# Side-chain preferences of a minibinder against UPF0102 protein SAMN05660691_03368

The target is the UPF0102 protein SAMN05660691_03368 from Gammaproteobacteria.

Target sequence: MNKLGQLYEQLALAYLQRQGLQLVQQNYQCKAGEIDLVMRDSTTLVFVEVKYRASSAFGGAIAAVTAAKQQKLLRASRWYLQQHKLSDTACRLDVLAIEGQPPYQYQWIKNAITQ

Starting minibinder sequence: DDSSKENEKIVQKIILSVKEILLEEIIEGKKEKSPGGKEELMKKMPEMEKEVMKKAKELGNPELYALVKRELGKLMVEIAKLIKEIFGD

Backbone model:
């Protein structure tokens, strides 16, 4: 991941922490894929995909999470739960899109990826 | 103890808001690829710290002011390290 991508992930982390989420782990990697942020919303485990889009020319960023990427994230989240023995823990998969230029706009779609 | 927990929450929100602003400026500096971008960011940080501490003083809570000063100082060290990593040396 390049340095600019790392910065957008750190920005997303700061934003979500200000919204009340607690960081569990950054940049989880496993054989099934990777997860940008693993966070906790009270007792719920939250797997977050971070996206950046220049929305002025290309529309909103949420539509850009492809079906293939969604399946990778679902598989990686299941791997995480098994590895940490958290299979009976409430969880969800969110997308956080950072759009435009400063001041950035945030689109936080809770439970964006289901199944 | 409840007063202390309230101050901790207020401080955390302040620090995270400042961190978002600083990260935003680092991102813009990286996009511009300016040779002086690192130095400009390093100059802005003391100015932002002064502005944040001025606003914190206006809240009239000495315990809160001390907490903001401490945690903001830690953030400034963290951000300086990040700038060094991003712009290289």
């Amino acid at each position: 991941m390049n340095k600019l991508g790392q910065l957008y992930e750190q920005l997303a982390l700061a934003y979500l922490q200000r919204q009340g989420l607690q960081l569990v782990q950054q940049n989880y990697q496993c054989k099934a894929g990777e997860i940008d942020l693993v966070m906790r919303d009270s007792t719920t485990l939250v797997f977050v995909e971070v996206k950046y889009r220049a929305s002025s020319a290309f529309g909103g960023a949420i539509a850009a999470v492809t079906a293939a990427k969604q399946q990778k994230l679902l598989r990686a989240s299941r791997w995480y739960l098994q590895q940490h023995k958290l299979s009976d823990t409430a969880c969800r998969l969110d997308v956080l899109a950072i759009e435009g230029q400063p001041p950035y706009q945030y689109q936080w779609i809770k439970n964006a990826i289901t199944q | 103890d409840d007063s202390s927990k309230e101050n901790e929450k207020i401080v955390q929100k302040i620090i995270l808001s400042v961190k978002e602003i600083l990260l935003e400026e680092i991102i813009e500096g990286k996009k511009e690829k300016s040779p002086g971008g690192k130095e400009e960011l390093m100059k802005k940080m003391p100015e932002m710290e002064k502005e944040v501490m001025k606003k914190a003083k206006e809240l009239g809570n000495p315990e809160l002011y001390a907490l903001v000063k401490r945690e903001l100082g830690k953030l400034m060290v963290e951000i300086a390290k990040l700038i060094k990593e991003i712009f290289g040396d």

All structures and binding outcomes described here come from computational prediction rather than measurement.

## The binder's first helix

Round 1 introduces L16A, which underperforms the starting design in silico by a wide margin. Binder L16 lies in the first helix and rests against target A14, Q17 and R18, whereas the alanine variant has no reliably predicted pose. A methyl group is probably too small to cover this patch well.

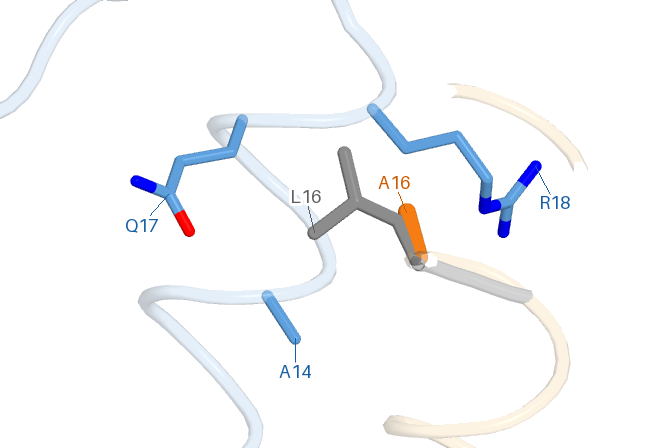
L16A, overlaid on the earlier design's pose, near A14, Q17 and R18, with the old side chain gray, the new one orange and target residues blue. Only one of the repeated predictions is pictured each time, with dashes for its possible hydrogen bonds; some don't hold up in repeat predictions, and the text doesn't count them.

In round 2, I27L is computed to be strongly unfavorable. Binder I27, further along the helix, sits among target L7, Y8, L11 and Y104, and with leucine the binding mode becomes uncertain. Since the two side chains are isomers, this hydrophobic site appears sensitive to where the chain branches.

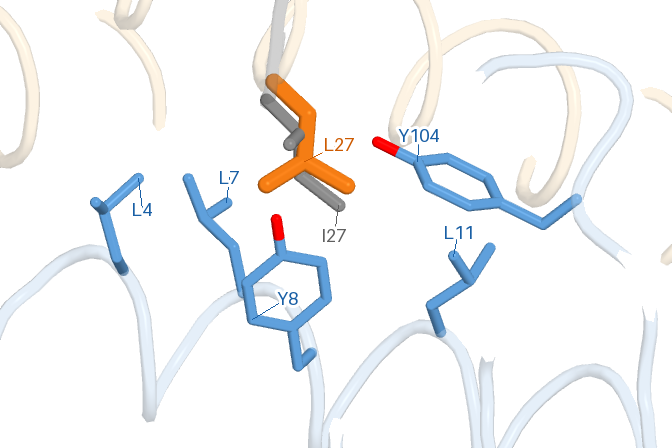
I27L with target L4, L7, Y8, L11 and Y104.

Round 3 tests L16E, and the predicted effect is strongly negative. The leucine's packing against target A14, Q17 and R18 gives way to a complex that cannot be placed with confidence. Glutamate could in principle pair with R18, but this result and the alanine result together suggest a need for nonpolar bulk.

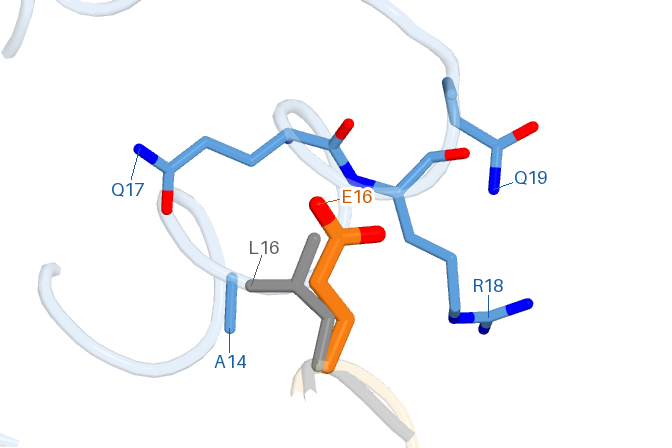
L16E, overlaid on the earlier design's pose, near target A14, Q17, R18 and Q19.

I27S+E28A+K30Y+K31A, in round 4, comes out far behind in the prediction. Of the isoleucine's partners, S27 keeps only target Y104. A28 loses the hydrogen bond to Y104 and merely grazes P102, while A31 gives up packing on L4 and hydrogen bonds to Y8 and Y52. Y30 does reach target K3 as well as L4. The smaller side chains plausibly leave this end of the interface underfilled, although no single mutation can be blamed.

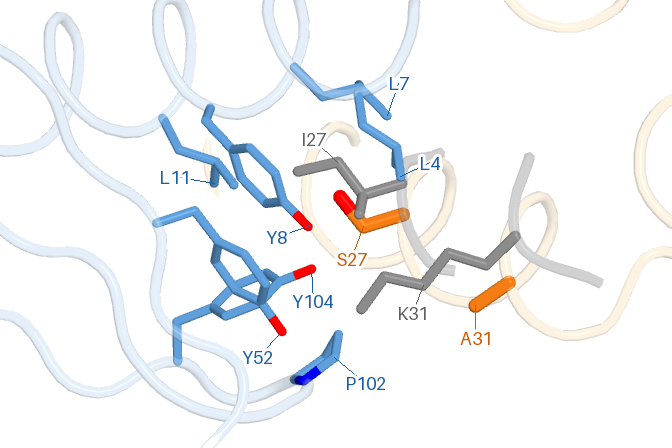
I27S and K31A with target L4, L7, Y8, L11, Y52, P102 and Y104.

The S3E mutation of round 5 is essentially neutral in silico. Neither serine nor glutamate makes a lasting target contact from the start of the binder's first helix, which may explain the indifference. The starting design remains the parent sequence.

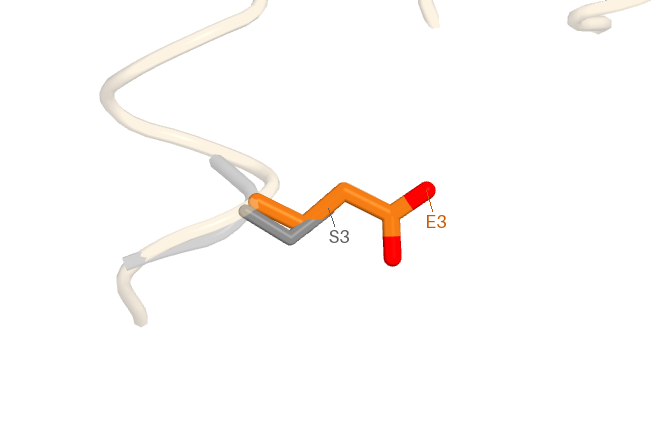
S3E, with no target residue close enough to be drawn.

## The third helix and the first helix's contact face

Round 6 combines I26V+R70G+K84R+E85Y, which outperforms the parent sequence in silico and replaces it. V26 packs on target L7 as isoleucine did, and binder positions 70 and 84, in the third helix, have no steady target contact before or after. At position 85, tyrosine keeps the glutamate's backbone hydrogen bond with target K3, adds packing on K3 and forms a hydrogen bond with Q6. An aromatic ring suits the aliphatic stem of a lysine, making E85Y a plausible contributor, but the gain belongs to the combination.

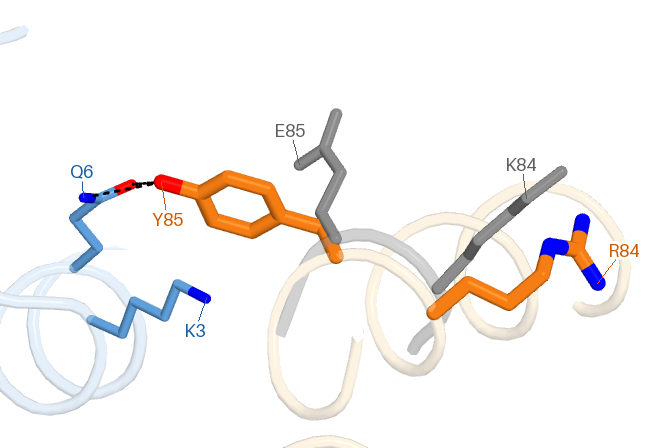
E85Y and K84R with target K3 and Q6.

In round 7, S17L+L23F+E24I+K30R is predicted to bind much more weakly. L17 rests on target R18, which serine only brushed. F23 retains Q10 and L11, I24 retains L11, P102 and Y104, and R30 largely withdraws from L4. Elsewhere, binder E20 gains a hydrogen bond to target Y106 but loses A14 and Y15, and binder L16 also leaves A14. The new side chains may shift the helix, though the cause is not isolated.

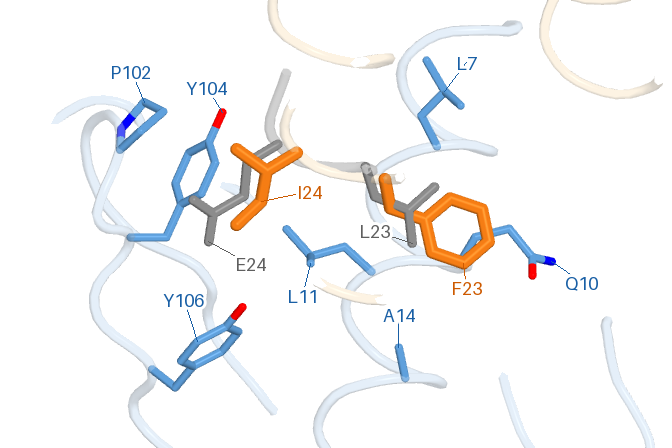
E24I and L23F with target L7, Q10, L11, A14, P102, Y104 and Y106.

Y85K comes out behind in the prediction for round 8. Lysine preserves the backbone hydrogen bond with target K3, and binder I86 gains one, but the tyrosine's packing on K3 and its bond to Q6 disappear. This supports a role for the phenolic side chain, although repulsion between the two lysines could also contribute.

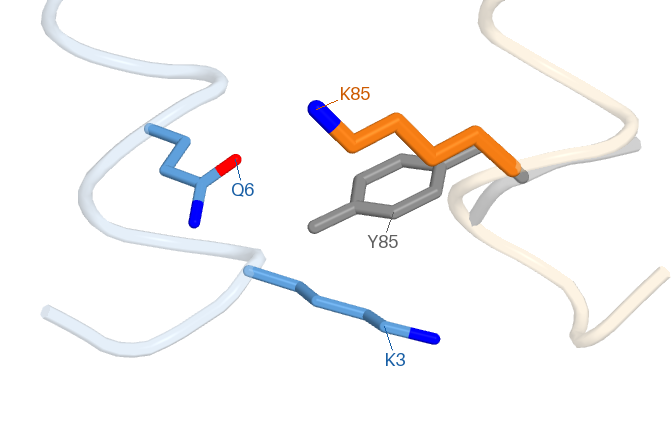
Y85K with target K3 and Q6.

Round 9 shortens a side chain with E24D, a change computed to be highly unfavorable. Binder E24 packs between target L11 and the loop residues P102 and Y104, and the aspartate variant yields no dependable pose. With charge conserved, the likely cost is the missing methylene, which reduces reach and draws the carboxylate toward the helix.

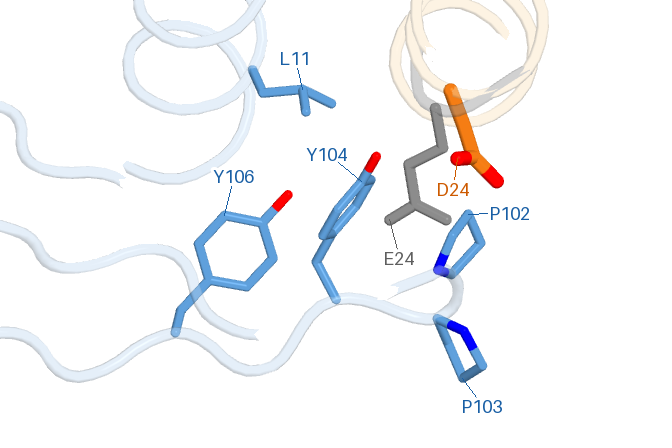
E24D with target L11, P102, P103, Y104 and Y106.

With E20R in round 10, the design is predicted to bind far more weakly. Binder E20 lies against target L11, A14, Y15 and R18 and forms a salt bridge with R18. The arginine variant has no well-defined placement, perhaps because a long, positively charged side chain crowds the site and repels R18.

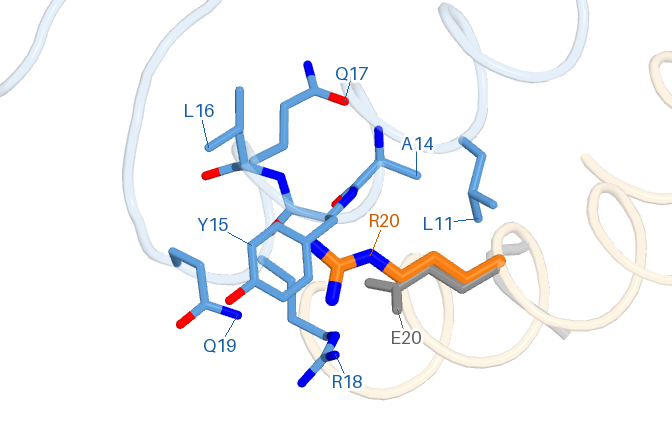
E20R, overlaid on the earlier design's pose, near target residues including L11, A14, Y15 and R18.

For E24D+E28R+Y85L+I86R in round 11, the predicted effect is markedly negative. D24 keeps target P102 and Y104 but no longer reaches L11, consistent with the length argument above. R28 loses the hydrogen bond to Y104, L85 packs on Q6 without hydrogen bonding to it, and R86 keeps L7 but stops packing on K3. Binder E20 and I27 also lose some packing. E24D was costly alone, so the effect of the other mutations remains unresolved.

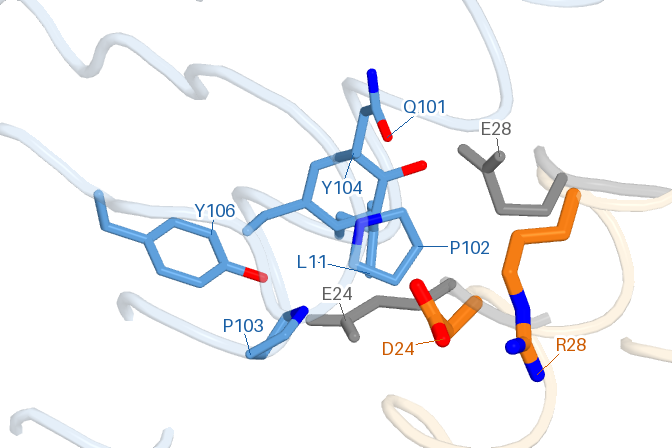
E24D and E28R with target L11, Q101, P102, P103, Y104 and Y106.

Round 12 brings together E20I+I27P+K31L+Y85K, which underperforms severely in silico. The parent sequence uses these positions to engage the target around R18, L7, Y52 and K3, respectively, but the variant's pose is too uncertain for its contacts to be read. Proline tends to disrupt a helix, leucine cannot make the side-chain hydrogen bonds of K31, and Y85K was already unfavorable. The individual contributions cannot be separated.

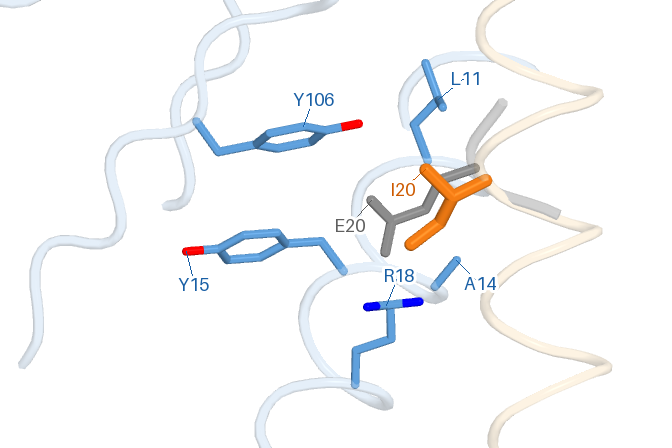
E20I with target L11, A14, Y15, R18 and Y106.

## Contacts along the target helix, from K3 to R18

In round 13, K30Y alone is computed to be favorable, and the variant becomes the parent sequence. Lysine at this binder position packed only on target L4, while tyrosine spreads across K3, L4 and L7. Binder Y85 gains packing on Q6 and I86 gains a backbone hydrogen bond with K3, although K31 loses its bond to Y52. The ring probably covers this largely nonpolar surface better than a flexible, charged chain. K30Y was also present in round 4, showing that a poor combination can conceal a useful mutation.

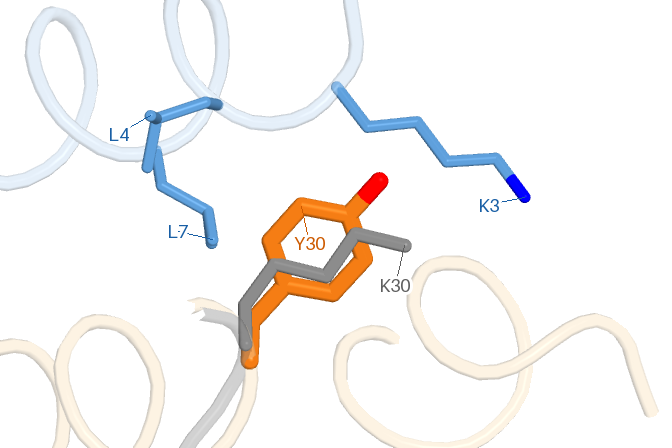
K30Y with target K3, L4 and L7.

I27W, in round 14, comes out well behind in the prediction. Isoleucine fits among target L7, Y8, L11 and Y104, whereas the tryptophan variant settles into no trustworthy pose. The indole is presumably too large for this space.

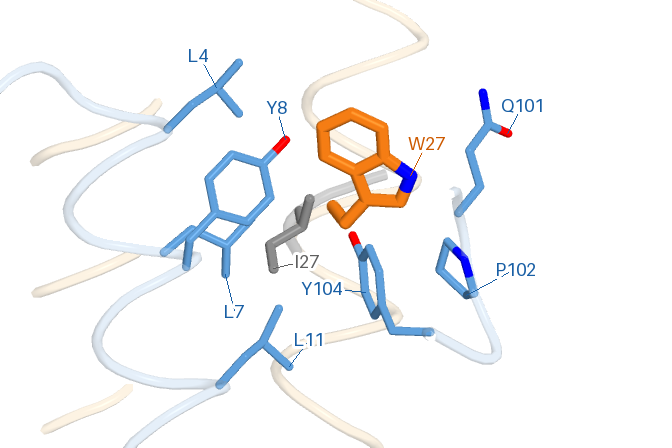
I27W with target L4, L7, Y8, L11, Q101, P102 and Y104.

Round 15 makes the mutation S17E, and the predicted effect is negative. Binder S17 has only marginal contact with target R18. Glutamate packs against it without forming a salt bridge, and the distant binder Y85 loses its packing on Q6. These changes do not clearly explain the decline, but a nearby opposite charge evidently guarantees no benefit.

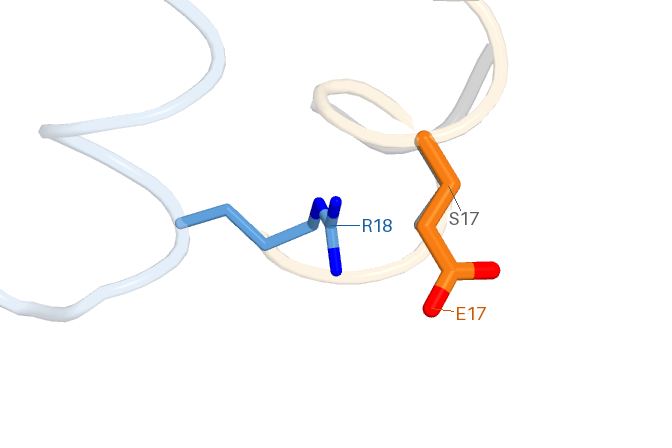
S17E with target R18.

Round 16 revisits I27L in the current parent sequence, and it is again predicted to bind much more weakly. This time a pose is obtained, with leucine touching the same target residues as isoleucine: L7, Y8, L11 and Y104. The contacts therefore do not account for the loss, which may reflect a finer preference for the β-branched shape.

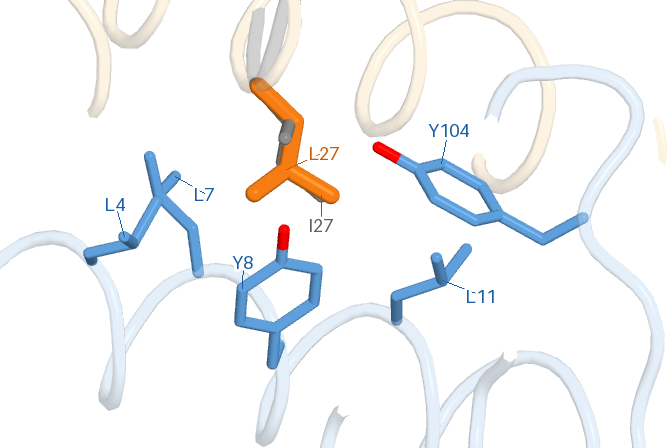
I27L with target L4, L7, Y8, L11 and Y104.

L16A+I27S+K38E+G88S underperforms heavily in silico in round 17. A16 still touches target Q17 and R18, but S27 keeps only Y104, now with a hydrogen bond, and binder E20 loses L11, A14 and Y15. Position 38, in the binder's second helix, stays clear of the target. S88, in a terminal loop, gains hydrogen bonds with target K3, and binder Q12 and K19 form others. The added polar contacts apparently fail to compensate for lost hydrophobic packing.

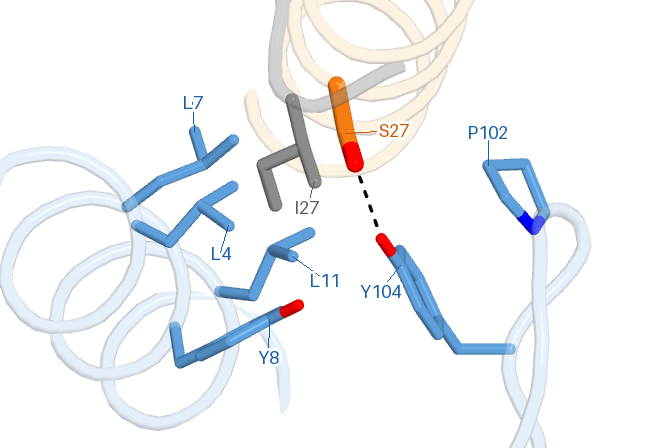
I27S with target L4, L7, Y8, L11, P102 and Y104.

In round 18, E20Q+E24K+V26W+E28L is computed to be very unfavorable. No credible pose emerges. The mutations remove the charge that paired with target R18, reverse the charge beside P102, add bulk against L7 and eliminate the carboxylate that bonded to Y104. Any of these might contribute.

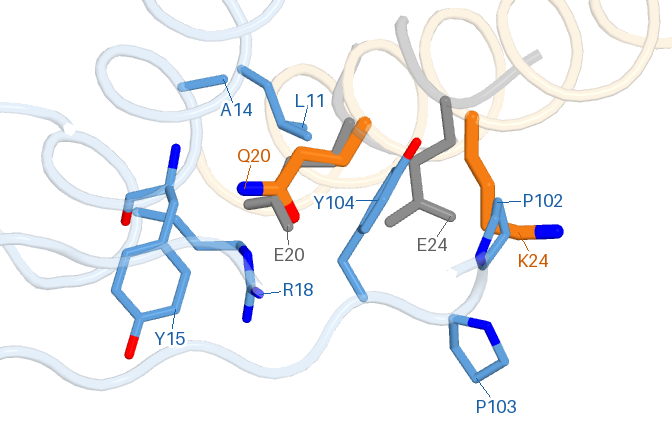
E24K and E20Q, overlaid on the earlier design's pose, near target L11, A14, Y15, R18, P102, P103 and Y104.

Round 19 tests E20I alone, which is predicted to bind more tightly and is carried forward. Isoleucine keeps the packing on target L11, A14, Y15 and R18 while giving up the salt bridge. Binder E24 gains a hydrogen bond to Y106, and K31 recovers its bond to Y52. The site is largely nonpolar, so a compact hydrophobic residue plausibly suits it better than either glutamate or arginine. Its presence in round 12 gave no sign of this benefit.

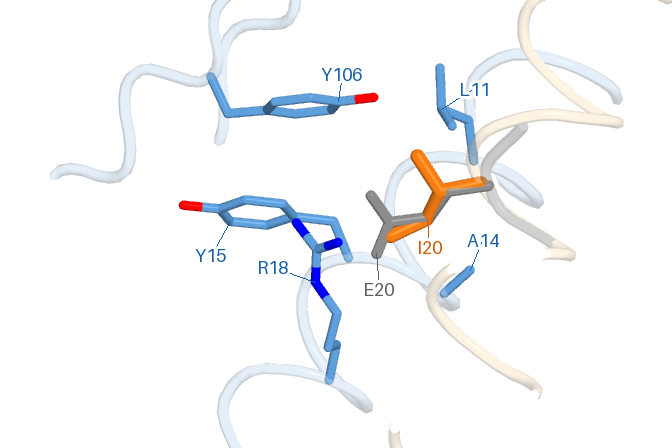
E20I with target L11, A14, Y15, R18 and Y106.

## The assembled interface

The best design overall comes from round 19 and carries E20I+I26V+K30Y+R70G+K84R+E85Y. It comes out far ahead of the starting design in the prediction, and its interface is modelled with confidence.

Final minibinder sequence: DDSSKENEKIVQKIILSVKIILLEEVIEGYKEKSPGGKEELMKKMPEMEKEVMKKAKELGNPELYALVKGELGKLMVEIAKLIRYIFGD

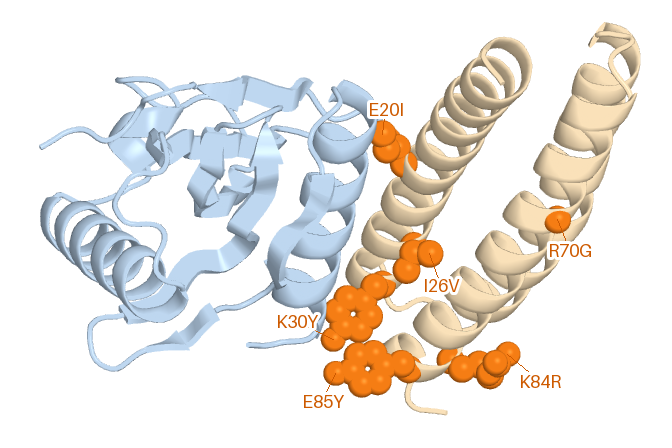
The whole final complex, with the target pale blue, the binder pale orange and side chains that differ from the start as orange spheres.

## What the target asks of a binder

The predictions favor a binder helix that lays closely fitted nonpolar side chains along the target helix from K3 to R18. Binder L16 covers Q17 and R18, I20 occupies the patch formed by L11, A14, Y15 and R18, and I27 fits among L7, Y8, L11 and Y104. Position 27 appears especially selective, since even leucine is computed to be much less favorable. Binder L23, V26, L82 and I86 extend the packing around target L7 and L11, although none was varied alone.

Near target K3, the predictions favor tyrosine over lysine at binder positions 30 and 85, where the rings offer broad packing and Y85 also bonds to Q6. Toward the target's loop and strands, the preferred design keeps long polar side chains: E24 bonds to Y106, E28 to Y104 and K31 to Y52. Of these, only the length of E24 was tested in isolation.

The predictions disfavor alanine or glutamate at binder position 16, glutamate at 17, arginine at 20, aspartate at 24, and every tested replacement of I27, though serine and proline appeared only in combinations. Overall, they favor well-matched hydrophobic packing on this target, even at the cost of the salt bridge to R18.